# Refining a nanobody against an Hpt domain

The starting design was a nanobody seated on a mostly helical face of an Hpt domain-containing protein from Sphingobacteriaceae.

Target sequence: MSTENEIIIDLTYLRDVASDNTEFMIEMIDIFLAQTPGYVEQLTTAVDQKDWSKMAELSHKIKPTMSFMGVESAKNTLGEIETKSRNQEDYEGIVAEFDKMKETFKMIFIKLEEKKIELIALG

Starting nanobody: AVQLQASGGGFVQPGGSLRLSCAASGFTFRYSTMGWFRQAPGKEREFVSYIGARGFSTYYEDSVKGRFTISRDNSKNTVYLQMNSLRAEDTATYYCAAASPFFLTSREEDYDYWGQGTQVTVSS

Predicted complex (target, then binder):
Amino acid sequence: MSTENEIIIDLTYLRDVASDNTEFMIEMIDIFLAQTPGYVEQLTTAVDQKDWSKMAELSHKIKPTMSFMGVESAKNTLGEIETKSRNQEDYEGIVAEFDKMKETFKMIFIKLEEKKIELIALG
Amino acid sequence: AVQLQASGGGFVQPGGSLRLSCAASGFTFRYSTMGWFRQAPGKEREFVSYIGARGFSTYYEDSVKGRFTISRDNSKNTVYLQMNSLRAEDTATYYCAAASPFFLTSREEDYDYWGQGTQVTVSS
């Protein structure tokens, strides 16, 4: 199990886009938490089935949400999965990277819930 | 079924104004980036403007900046494009499109849903 200290979430970009509007920031976090688990499950299915086009499509859709929420390591991993999937290469590498990322998604969701609670308290 | 219905096009003289509307249904409008694109006869579709989910993030293609204003009314599920100081080169079919709120983007391939378009003709 990864430790909390290995996952860095930086909300600077979200804050800049929101112009420090905490209600907007909370809403974007809510959208992320509502939608992303389903995308992760679909990507899991696509990886298990070696579905190159679905892996590329889903990695593409998830990648900007990680950038938006300041999860740079996940953004970079999804970028690699997307590229490898479009080139139909290194399936074993995709599986390994994705398996590691699935464990970190649990902690990403927890940390975003915590951040949302902090933002609600400030408002 | 997702629907984007663009309207408000028409004929206008150079220097005139038009306001386009795009009414949305079949998805959660307030959780979307909305964009306007246009296609002149014989040309490829090109980006015009986008607006983020809450309206805080707007972006304009250079040739329309200062003349066009994008806005949205989430209570009416509608995005607008106010077009002022119109020129002949603004003549095109204008399309609205919707993308994930996490895509603040001018790339047409990032938009998931597309309207049928509305014609704008600027003629002397």

Residues are numbered sequentially along each chain, not by an antibody scheme. The nanobody's CDR3 placed F102 among target residues M28, I31, F32, T65, F68 and M69. Nearby, P101, F103 and L104 rested on the target's M28, P64 and V17, respectively, and D112 formed a salt bridge with its K61. In CDR2, R54 and F56 lay against target F24. Target E27 paired with the nanobody's R54 and also met R30 and Y31 of CDR1.

All structures and binding effects here were computed, and would need confirming by experiment. Each variant was compared with the baseline, the best design up to that point.

## 1. Y31R, S57P and F103D

Together, these mutations were predicted to strengthen binding. R31 kept the tyrosine's packing on target E27 and I31 while adding a salt bridge to E27. P57 settled against target V17, which serine had only grazed, and the nanobody's F56 also reached V17. D103, like the phenylalanine before it, lay on target P64. No single mutation could be credited, and all three entered the baseline.

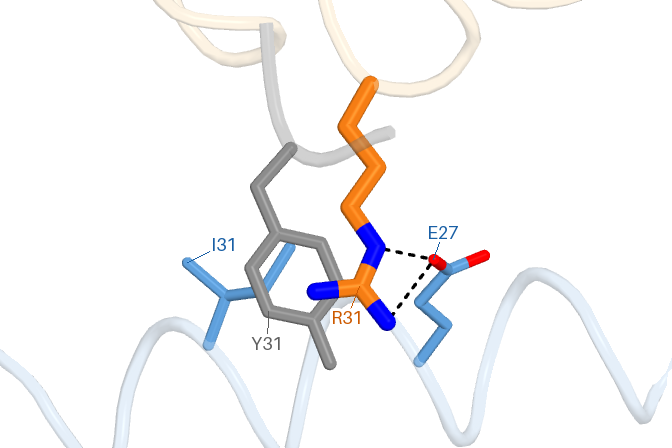
Y31R beside target E27 and I31, with the old side chain gray, the new one orange and target residues blue. These views use one predicted model apiece and draw its polar contacts as dashes; the text follows the consensus of the predictions, so the two can differ.

## 2. R54L, P57Q and L104H

This variant was predicted to bind worse and was dropped. L54 kept target F24 and added A18, while Q57 stayed on target V17. H104 gained a hydrogen bond to target Y13 and exchanged contact with F68 for V17. Placing two polar side chains against hydrophobic surface may have outweighed the new contacts, but the effects could not be separated.

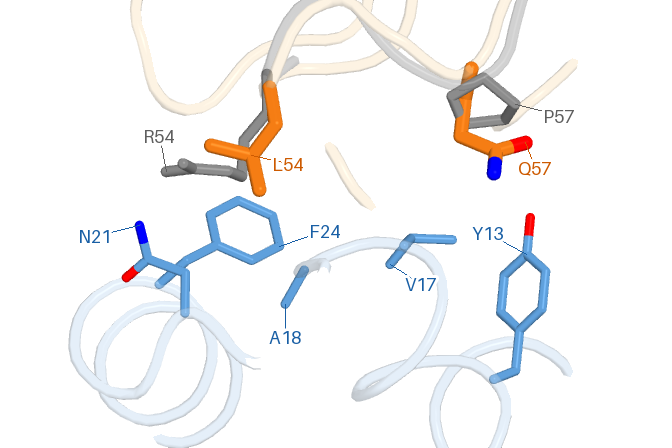
R54L and P57Q with target Y13, V17, A18, N21 and F24.

## 3. P57I

P57I was computed to be unfavorable, so proline stayed. Isoleucine still touched target V17, but the nanobody's F56 lost V17, its D103 lost target P64, and its D110 lost a hydrogen bond to target H60. Proline restricts the backbone, so its value may have lain in shaping CDR2.

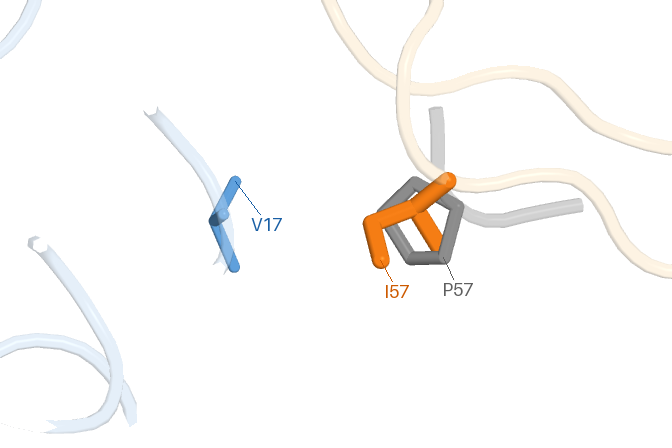
P57I next to target V17.

## 4. F102W

Tryptophan at position 102 was predicted to weaken binding greatly and was rejected. Phenylalanine had fitted among the target's M28, I31, F32, T65, F68 and M69, whereas the variant could not be placed reliably on the target. The larger double ring probably did not fit this mostly hydrophobic pocket.

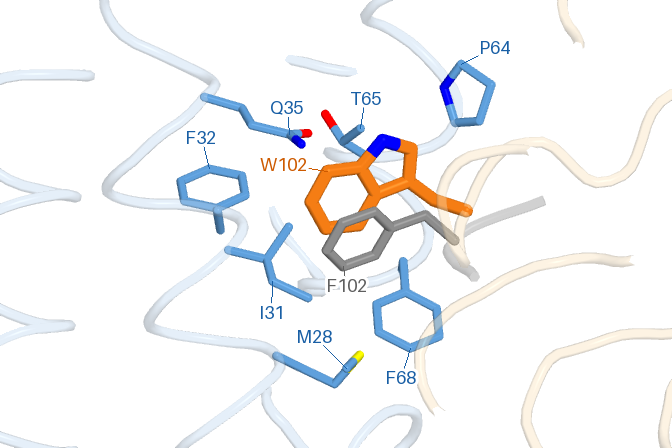
F102W among target residues including M28, I31, F32 and F68.

## 5. R107H

R107H was predicted to be harmless, but offered no gain and was not kept. Arginine had only brushed target H60, and histidine made no lasting contact, suggesting a peripheral position.

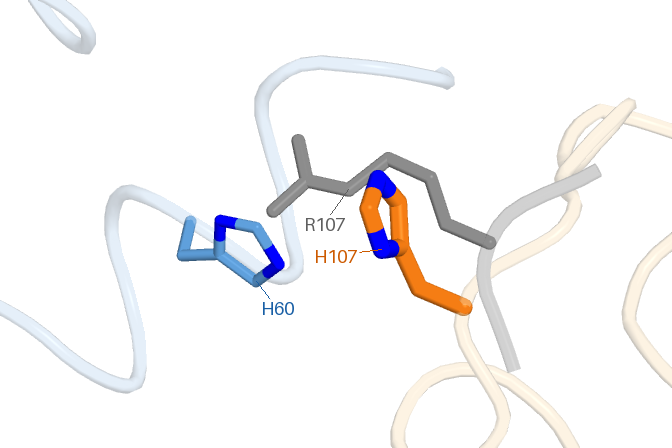
R107H with target H60.

## 6. D103L

The D103L mutation was predicted to diminish binding sharply, and aspartate was retained. D103 had rested on target P64, but with leucine no dependable binding arrangement emerged. The contacts did not explain this, and hydrophobicity alone was an unlikely cause, since the starting design had accommodated phenylalanine here.

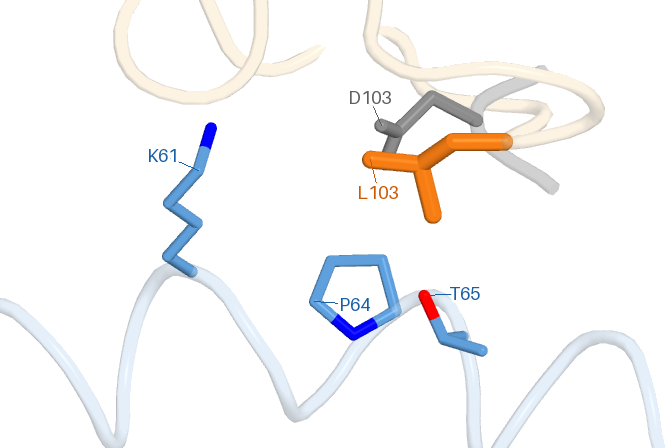
D103L near target K61, P64 and T65.

## 7. F102L

F102L was computed to be highly unfavorable and was discarded. Phenylalanine's broad contact with the target pocket gave way to a complex whose geometry was uncertain. Leucine is hydrophobic too, so the pocket appeared to require the size or flat shape of the ring as well.

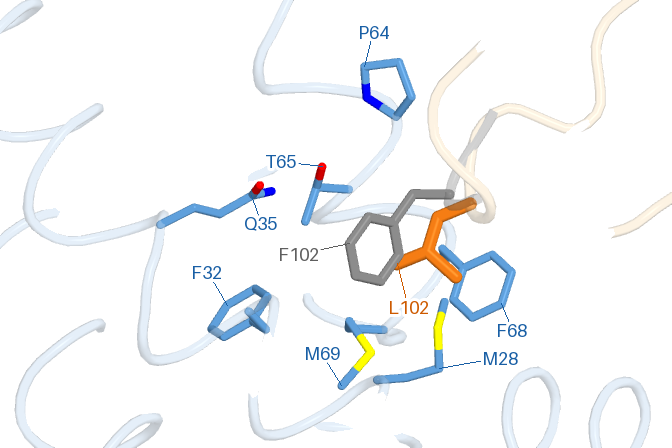
F102L laid onto the earlier design's pose, with target residues including M28, F32, F68 and M69.

## 8. R30S, F56W and R107K

This combination was predicted to leave binding about the same, and the baseline stood. S30 gave up arginine's salt bridge to target E27. W56 replaced packing on target V17 with a hydrogen bond to its backbone, and K107 had no stable partner. Either each effect was small, or gains and losses cancelled.

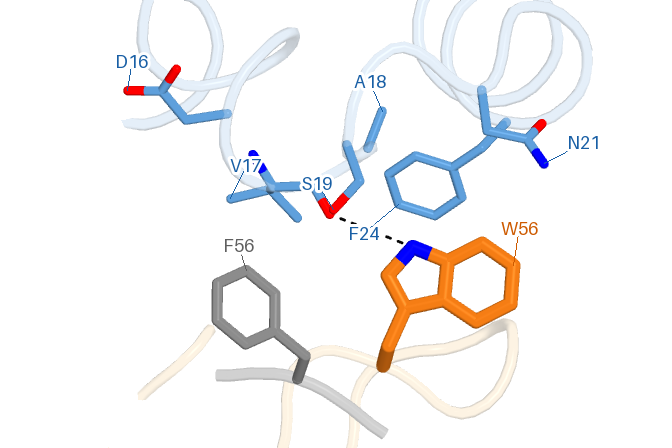
F56W with target residues including V17, A18, N21 and F24.

## 9. R30H

Histidine at position 30 was computed to be neutral and was not adopted. The salt bridge to target E27 dwindled to a glancing contact. That bridge seemed dispensable, perhaps because the nanobody's R31 already paired with the same glutamate.

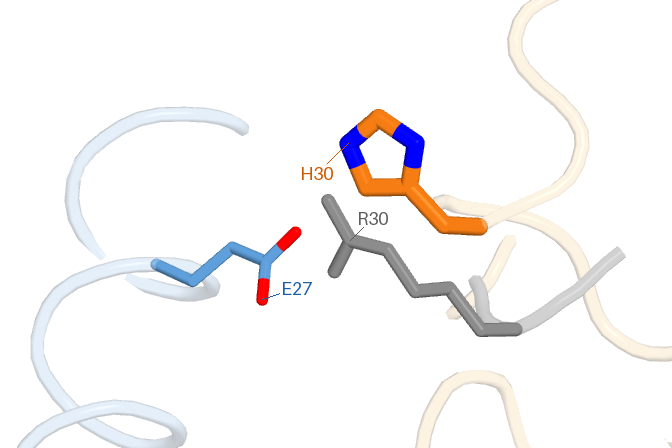
R30H beside target E27.

## 10. A53F

A53F was predicted to boost binding and joined the baseline. Alanine had scarcely reached target F24, whereas phenylalanine lay against F24, E27 and M28, probably filling vacant space along the helix. The nanobody's F56 shifted from target V17 to F24, and its P101 gained target I31. Contacts from nanobody D103 and D110 to target P64 and H60 disappeared, so neither seemed essential.

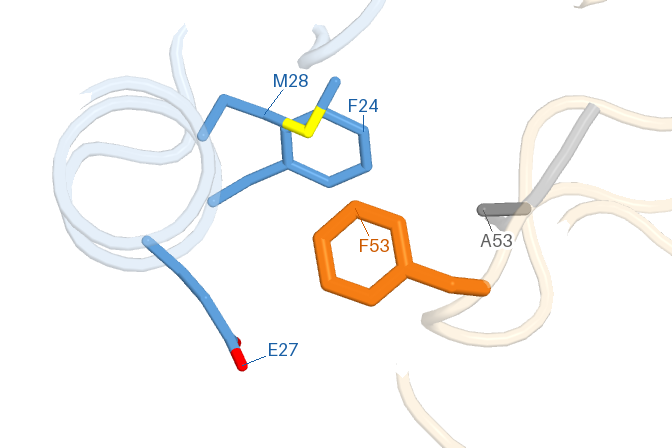
A53F with target F24, E27 and M28.

## 11. F56Y

The F56Y variant was predicted to bind better and became the baseline. Tyrosine preserved the packing on target A18 and F24, lost that on N21, and formed a hydrogen bond to the backbone of A18. Its hydroxyl likely added a polar anchor without sacrificing the aromatic ring.

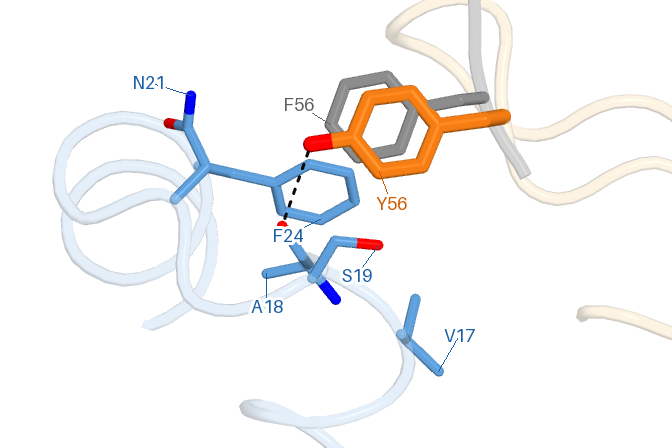
F56Y alongside target V17, A18, S19, N21 and F24.

## 12. R107L

R107L was predicted to make little difference, so arginine remained. Neither side chain held a consistent contact with the target, in keeping with the tolerance already seen here.

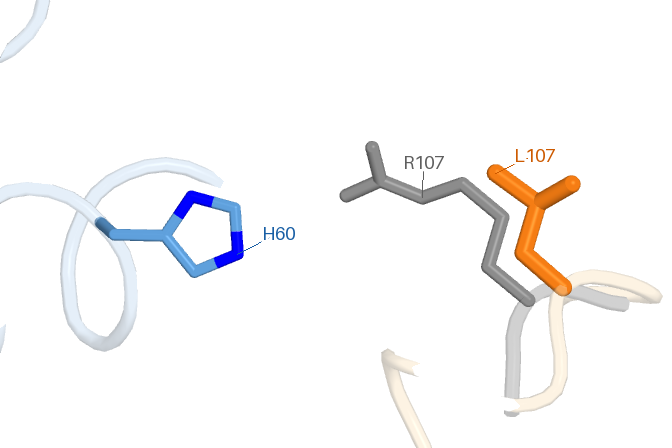
R107L shown with target H60.

## 13. R31Y

Restoring tyrosine with R31Y was predicted to be harmless, though the baseline kept arginine. A hydrogen bond replaced the salt bridge to target E27, and packing on target I31 persisted. Both side chains offer a polar tip on a substantial nonpolar body, which may explain their equivalence.

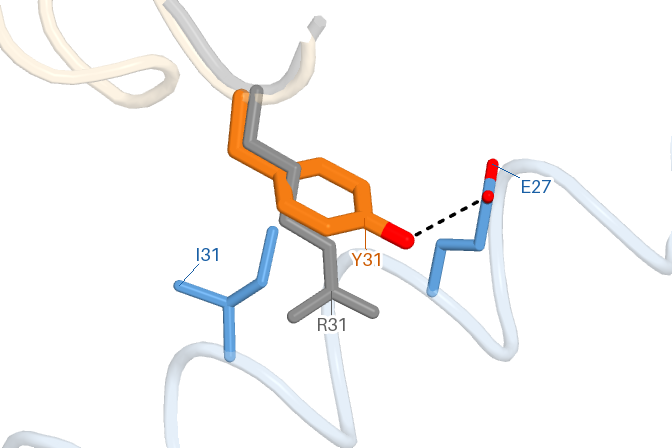
R31Y next to target E27 and I31.

## 14. R54F

R54F was computed to be favorable and was carried forward. In the baseline, arginine had formed salt bridges with target E23 and E27 and leaned on F24. Phenylalanine instead packed against target N21, E23 and F24. Exposed salt bridges often contribute little because water competes for the charges, so the ring's broader packing may have been worth more.

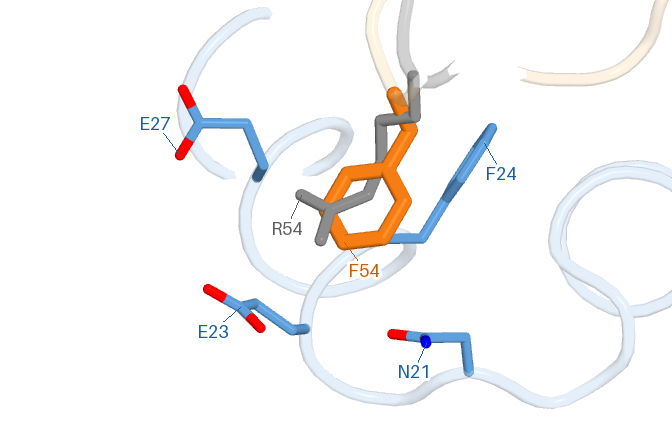
R54F with target N21, E23, F24 and E27.

## 15. F102A

The F102A mutation was predicted to be severely harmful and was rejected. Without the ring that had occupied the target pocket, the nanobody found no convincing placement. A methyl group presumably left most of that space empty.

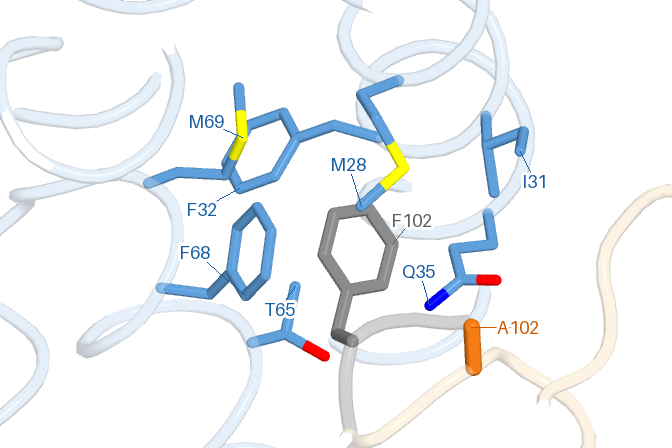
F102A laid onto the earlier design's pose, with target residues including M28, I31, F32 and F68.

## 16. Y56V

Y56V was predicted to weaken binding, and tyrosine stayed. Valine still touched target F24 but lost both the packing and the backbone hydrogen bond at A18. Lacking a hydroxyl and being much shorter, it apparently could not span the two sites.

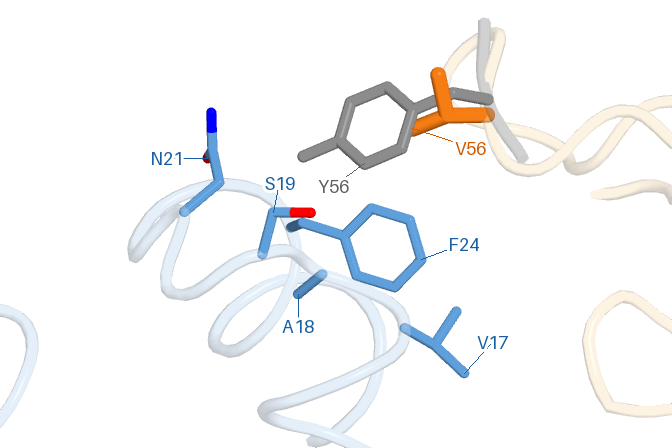
Y56V near target V17, A18, S19, N21 and F24.

## 17. F53A

Reverting to alanine with F53A was predicted to diminish binding greatly, so phenylalanine was kept. Position 53 lost its contacts with target F24, E27 and M28. The nanobody's F54 exchanged target N21 for E27, and its D103 regained target P64, but these adjustments did not compensate. The reversal supported the inference that the ring filled an important gap.

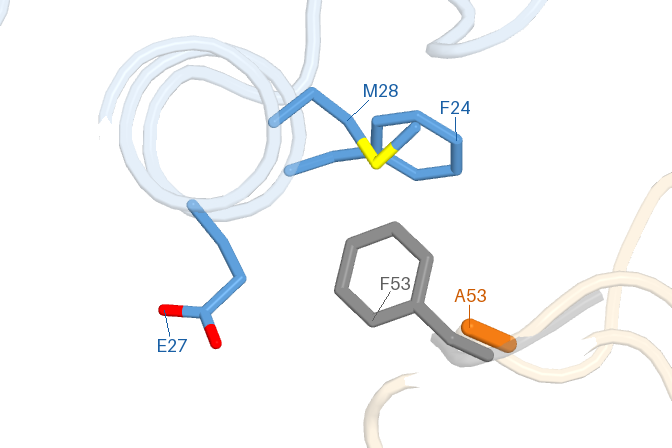
F53A beside target F24, E27 and M28.

## The best design and what the target favored

The best design was variant 14, carrying Y31R, A53F, R54F, F56Y, S57P and F103D. It was predicted to bind far better than the start, and its interface was modelled with confidence.

Final nanobody: AVQLQASGGGFVQPGGSLRLSCAASGFTFRRSTMGWFRQAPGKEREFVSYIGFFGYPTYYEDSVKGRFTISRDNSKNTVYLQMNSLRAEDTATYYCAAASPFDLTSREEDYDYWGQGTQVTVSS

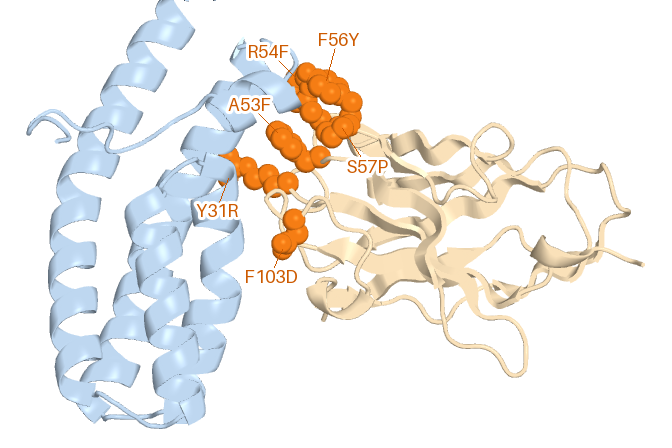
The whole final complex, with the target pale blue, the nanobody pale orange and side chains that differ from the start as orange spheres.

The predictions favored an interface built on aromatic side chains. Nanobody position 102 needed phenylalanine for the pocket around target M28, F32 and F68. CDR2 did best with three rings around target F24: phenylalanines at 53 and 54, and a tyrosine at 56 that also hydrogen-bonded to the backbone of target A18. Proline was preferred at 57, against target V17.

In supporting roles, either arginine or tyrosine at nanobody position 31 suited target E27 and I31. The nanobody's P101 and L104 supplied hydrophobic packing and its D112 paired with target K61, although none was tested alone. Positions 30 and 107 tolerated the mutations tried, without benefit.

The changes to avoid in the nanobody, according to the predictions, were enlarging or shrinking F102, trimming the rings at 53 or 56, replacing P57 with isoleucine, and substituting leucine for D103.